Designing a nanobody against PqqD

An acidic, partly oily protein surface poses a chemical problem: a binder must cover the hydrophobic side chains without stranding neighbouring charges away from water. Here that surface is a mostly helical site on the pyrroloquinoline quinone biosynthesis peptide chaperone PqqD from Alphaproteobacteria.

Target sequence: MTDSAVPRFATGMKFRFDTVRERWVVLGPERLFLPDETAVEVLKLVDGQRSLDDIADALAARFDAPRETIAVDVAAMLRDLAEKGAIRL

Starting nanobody: QVQLQESGGGLVQPGGSLRLSCIASGRTDVLFAMGWFRQVPGKERTFVSGIRWRDGSTYYVNSVKGRFTISRDRAKNTVYLQMNSLKPEDTAVYYCAAKLILKGELYWGQGTQVTVSS

Numbering is sequential along each chain. Structures and binding changes alike are computed rather than measured, and reflect how favorable each variant's modelled interface looks. Each trial mutates the best design so far, called the baseline, which changes only when a variant beats it. The starting nanobody has no reliable placement on the target.

Problem 1. Would K99R/I101V, in the CDR3 loop, make the binder better? Neither original residue has dependable contacts.

Solution. Probably not; predicted binding is worse, and the baseline stays. The variant also lacks a reliable placement, so contacts cannot explain the decline.

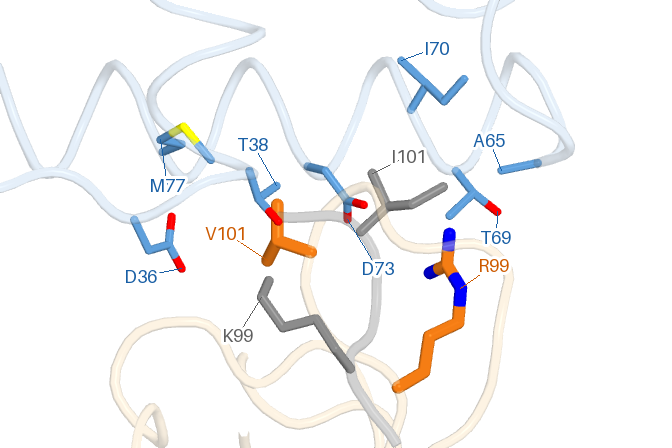
K99R/I101V near target Asp36, Thr38 and Ile70, with old side chains gray, new ones orange and target residues blue. In every panel, a dashed line is a polar contact in that particular model; the discussion ignores those that don't recur across predictions.

Problem 2. How does R27N/G104S affect recognition of the target? Binder Arg27 in CDR1 and Gly104 in CDR3 have no established partners.

Solution. Predicted recognition improves, and this becomes the baseline. The nanobody now adopts a defined position, with Ser104 grazing target Asp36 and Asn27 making no lasting contact. Serine may restrain the loop more than glycine does, but neither mutation can be credited individually.

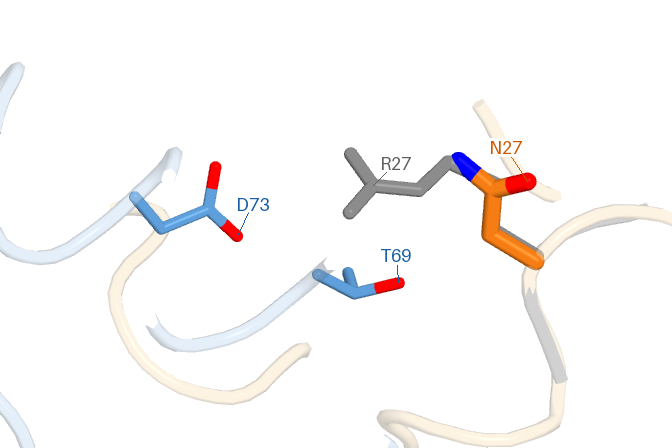
R27N with target Thr69 and Asp73.

Problem 3. Is the predicted binding of S104Y weaker or stronger than that of the baseline? Binder Ser104 only brushes target Asp36.

Solution. Probably neither; predicted binding is roughly equal, so serine stays. Tyrosine also just skims Asp36, suggesting that its ring finds little useful surface to cover.

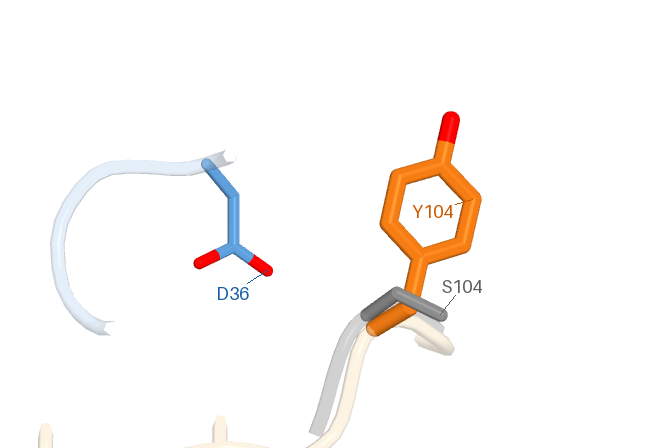
S104Y beside target Asp36.

Problem 4. Would F32L improve the binder? Phe32, in CDR1, rests against target Glu37, Thr38 and Phe63.

Solution. Probably not; it looks far worse and is discarded. The prediction no longer places the binder reliably. Leucine is hydrophobic too, but likely cannot replace the broad, flat ring that spans these residues and meets the target's own phenylalanine.

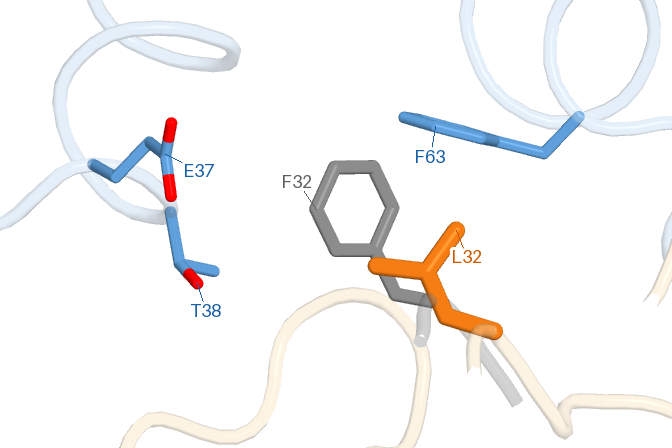
F32L with target Glu37, Thr38 and Phe63.

Problem 5. What does L102A do to recognition? Leu102, in CDR3, lies against target Thr38, Val42, Asp73 and Val74, and its backbone hydrogen-bonds to Thr38.

Solution. Predicted recognition improves greatly, giving a new baseline. Ala102 retains only the packing on Asp73 and Val74, but other contacts appear: binder Val30 meets target Pro66, Phe32 reaches target Glu41, and Arg54 meets target Arg62. Binder Lys99 loses its packing on Asp36 and its hydrogen bond to Thr38, while binder Lys103 loses a salt bridge to Asp73. The smaller side chain probably lets the whole nanobody settle into a better fit.

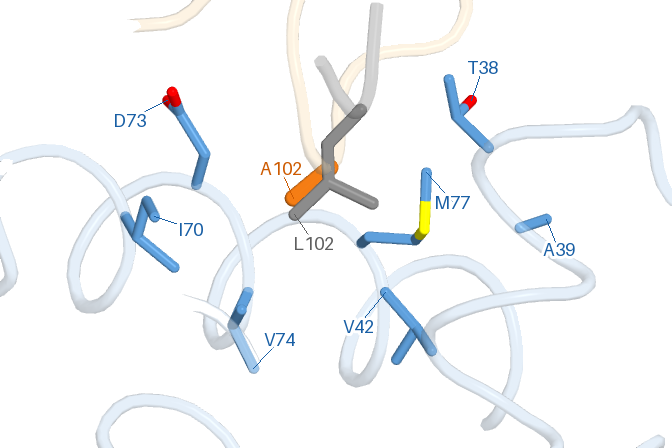
L102A with target Thr38, Val42, Asp73 and Val74.

Problem 6. Would A102K/S104L weaken or strengthen predicted binding? Binder Ala102 sits against target Asp73 and Val74, and Ser104 now hydrogen-bonds to target Asp36.

Solution. Predicted binding is much weaker, and both mutations are dropped. No dependable binding position remains. Lysine may crowd the space that suits alanine, and leucine lacks serine's hydroxyl; either could be responsible.

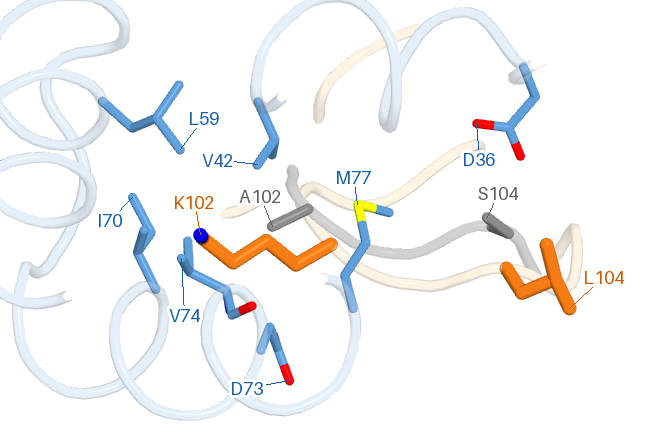
A102K/S104L laid onto the baseline's pose, near target Asp36, Asp73 and Val74.

Problem 7. Would K99R alone make a better binder? Lys99 forms a salt bridge with target Asp36 and leans on Thr38.

Solution. Probably not; it looks far worse, so the baseline holds. The modelled placement becomes uncertain although the positive charge is preserved. Arginine's broader tip may fit poorly in this particular design, but no contacts confirm that.

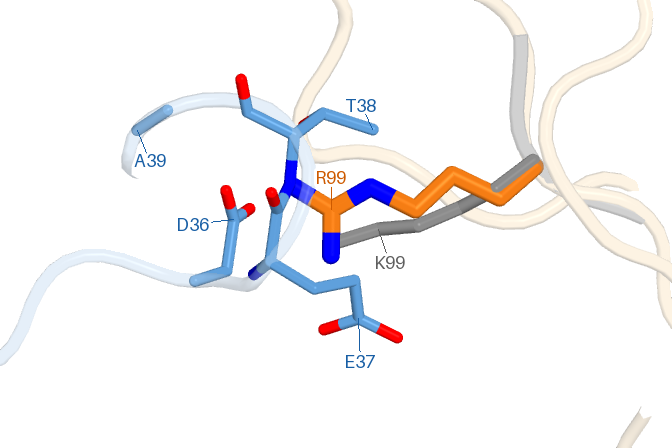
K99R laid onto the baseline's pose, near target Asp36, Glu37 and Thr38.

Problem 8. How does recognition respond to L100H/I101Y? In CDR3, Leu100 makes only glancing contact with target Thr38, while Ile101 nestles against target Phe63 and Ile70.

Solution. Predicted recognition suffers badly, and the pair is rejected. The complex has no convincing arrangement. Tyrosine may be too large and polar for that hydrophobic patch, though histidine could share the blame.

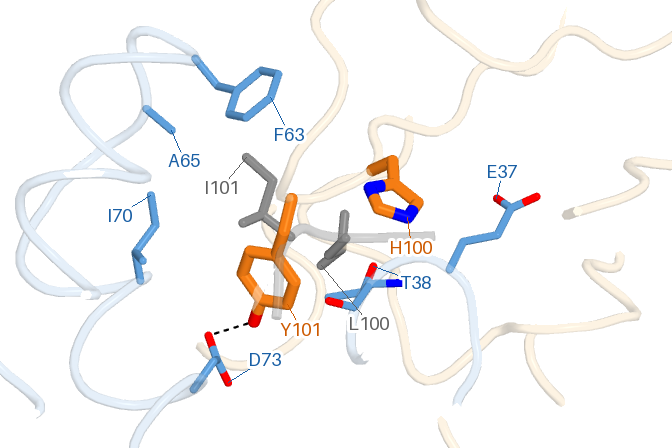
L100H/I101Y with target Thr38, Phe63 and Ile70.

Problem 9. Is K99L/K103Q predicted to bind less tightly or more tightly? Binder Lys99 pairs with target Asp36 and touches Thr38; Lys103 lies against target Asp73 and hydrogen-bonds through its backbone to Thr38.

Solution. Much less tightly, by prediction, so both lysines stay. The binder's position becomes unresolved. Removing two positive charges plausibly weakens attraction to this acidic surface, but their separate roles remain unknown.

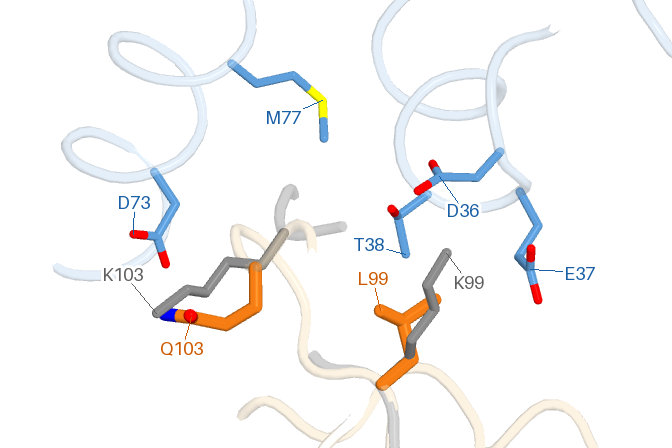
K99L/K103Q laid onto the baseline's pose, near target Asp36, Thr38 and Asp73.

Problem 10. Would R54S make the binder better? Arg54, in CDR2, hydrogen-bonds to the backbone of target Arg62 and rests on Arg62 and Phe63.

Solution. Probably not; it looks unchanged, and the baseline stands. Ser54 keeps only a faint contact with Phe63. The lost contacts may be worth little, or their loss may be offset by removing a positive charge near the target's arginine.

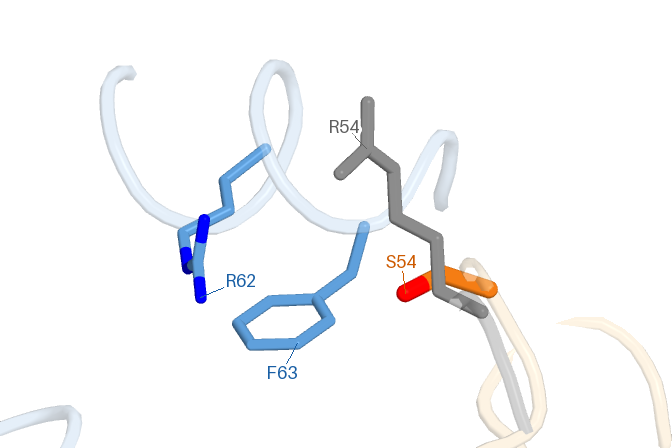
R54S with target Arg62 and Phe63.

Problem 11. What is the effect of R54S/K99R on recognition? Binder Arg54 contacts target Arg62 and Phe63, while Lys99 pairs with target Asp36 and touches Thr38.

Solution. Predicted recognition improves, and both mutations enter the baseline. Ser54 merely brushes Phe63, while Arg99 lies along Asp36 and Thr38 and forms a salt bridge with target Glu37. The backbones of binder Leu100 and Ala102 now hydrogen-bond to Thr38, replacing the bond from Lys103. Neither mutation helps alone, so the gain belongs to the combination. Perhaps releasing the CDR2 contacts allows a shift that accommodates arginine at 99.

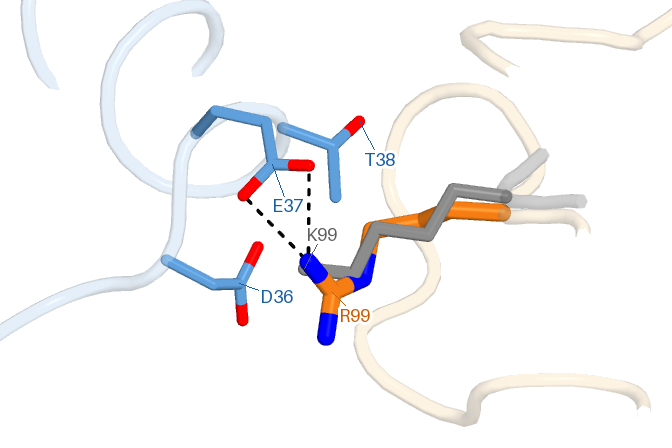
K99R with target Asp36, Glu37 and Thr38.

Problem 12. Would the modelled binding of I101L/A102E be weaker or stronger? Binder Ile101 contacts target Phe63 and Ile70; Ala102 contacts target Asp73 and Val74 and makes a backbone hydrogen bond to Thr38.

Solution. It is predicted to be much weaker, leaving the baseline intact. No reliable placement emerges. Glutamate brings bulk and negative charge beside Asp73, and leucine branches differently from isoleucine, so either could disturb the fit.

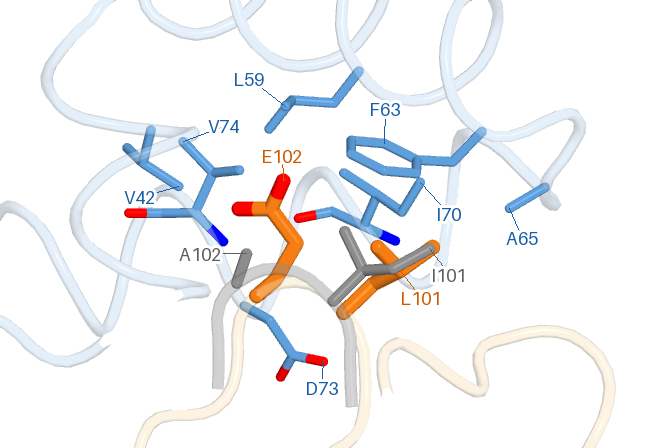
I101L/A102E laid onto the baseline's pose, near target Phe63, Ile70, Asp73 and Val74.

Problem 13. Would R99K/A102L improve the binder? Arg99 pairs with target Glu37 and lies along Asp36 and Thr38, while Ala102 meets target Asp73, Val74 and, through its backbone, Thr38.

Solution. Probably not; it looks far worse and is set aside. Lys99 pairs with Asp36 and hydrogen-bonds to Thr38. Leu102 keeps alanine's contacts and adds packing on Thr38 and Val42. Salt bridges also form from binder Arg74 to target Asp64 and from binder Lys103 to Asp73. However, binder Val30 leaves target Pro66, Phe32 leaves target Glu41, and Leu100 loses its backbone bond to Thr38. Much of this reverses trial 5, suggesting that local gains come at the expense of the overall fit.

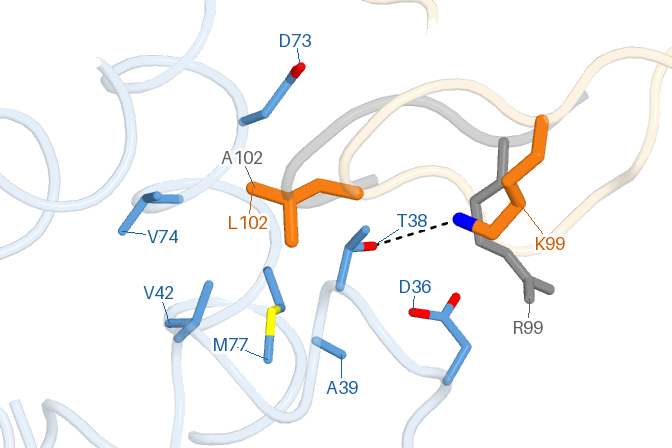
R99K/A102L with target Asp36, Thr38, Val42, Asp73 and Val74.

Problem 14. How would I101M/S104N change recognition? Binder Ile101 rests on target Phe63 and Ile70, and Ser104 hydrogen-bonds to target Asp36.

Solution. Predicted recognition suffers severely, so neither mutation is kept. The binder has no settled position. Methionine alters the hydrophobic shape and asparagine the hydrogen-bond geometry, and this trial cannot separate the two.

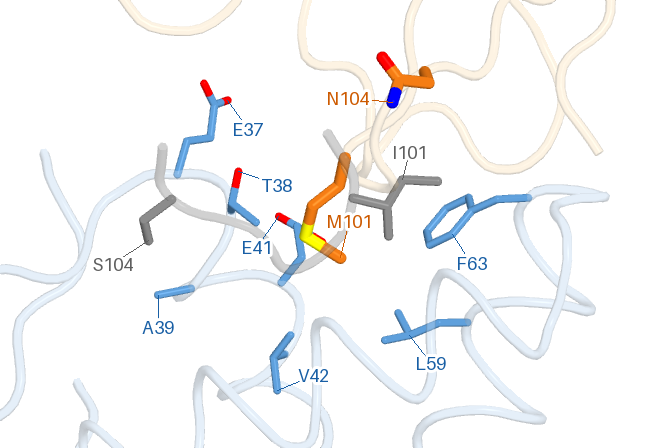
I101M/S104N with target Glu37, Thr38 and Phe63.

Problem 15. With I101M alone, is binding expected to be weaker or stronger? The mutation replaces the binder isoleucine lying against target Phe63 and Ile70.

Solution. Far weaker, according to the prediction, and isoleucine stays. The placement is again unreliable, so methionine suffices for a loss like that in trial 14. The patch seems to need isoleucine's compact, branched shape as well as its hydrophobicity.

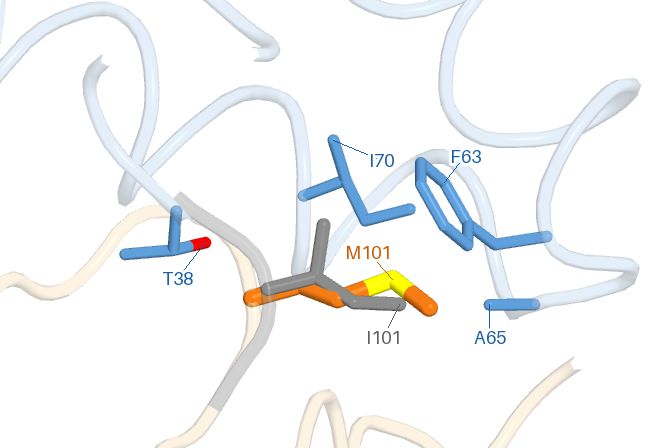
I101M laid onto the baseline's pose, near target Phe63 and Ile70.

Problem 16. Would A102L alone make the binder better? Ala102 touches target Asp73 and Val74, with its backbone bonded to Thr38.

Solution. Probably not; it looks far worse, and alanine stays. The prediction yields no dependable arrangement. Together with trial 5, this suggests that extra bulk here keeps the nanobody from seating properly.

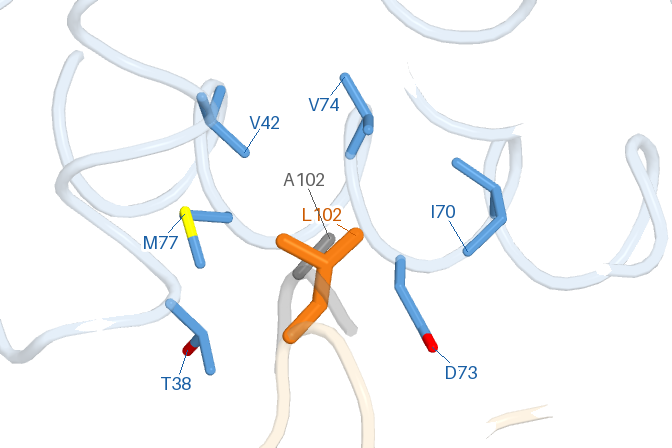
A102L with target Thr38, Val42, Asp73 and Val74.

The best design overall comes from trial 11 and carries R27N/R54S/K99R/L102A/G104S. It is predicted to bind far better than the starting nanobody, with a confidently modelled interface.

Final sequence: QVQLQESGGGLVQPGGSLRLSCIASGNTDVLFAMGWFRQVPGKERTFVSGIRWSDGSTYYVNSVKGRFTISRDRAKNTVYLQMNSLKPEDTAVYYCAARLIAKSELYWGQGTQVTVSS

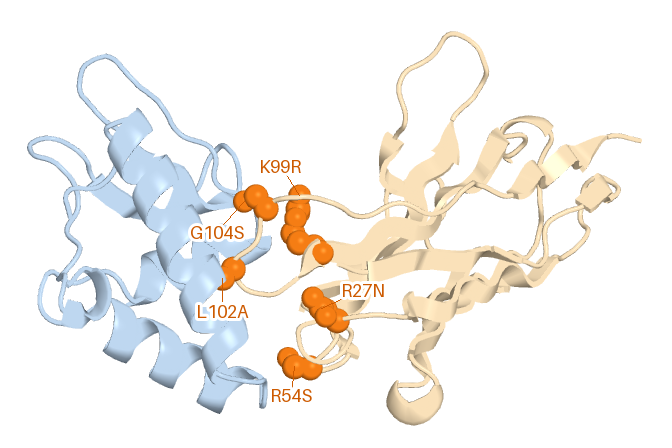
The whole final complex, with the target pale blue, the binder pale orange and side chains that differ from the start as orange spheres.

The predictions favor an interface carried by CDR3 and supported by CDR1. Its hydrophobic core calls for an aromatic Phe32 across target Glu37, Thr38, Glu41 and Phe63, a branched Ile101 against Phe63 and Ile70, and a small Ala102 beside Asp73 and Val74. The backbone at binder positions 100 and 102 hydrogen-bonds to Thr38, while binder Asp29 and Val30 cover target Pro66, with Val30 also reaching Thr69.

Around that core, the predictions favor polar partners for the target's acids: a positive residue at 99 near Asp36 and Glu37, Lys103 beside Asp73, and Ser104 bonded to Asp36, although the evidence for these last two is less direct. Arginine at 99 is favored only together with Ser54. The changes to avoid are leucine at 32, methionine at 101, added bulk at 102, and neutralizing 99 and 103 together.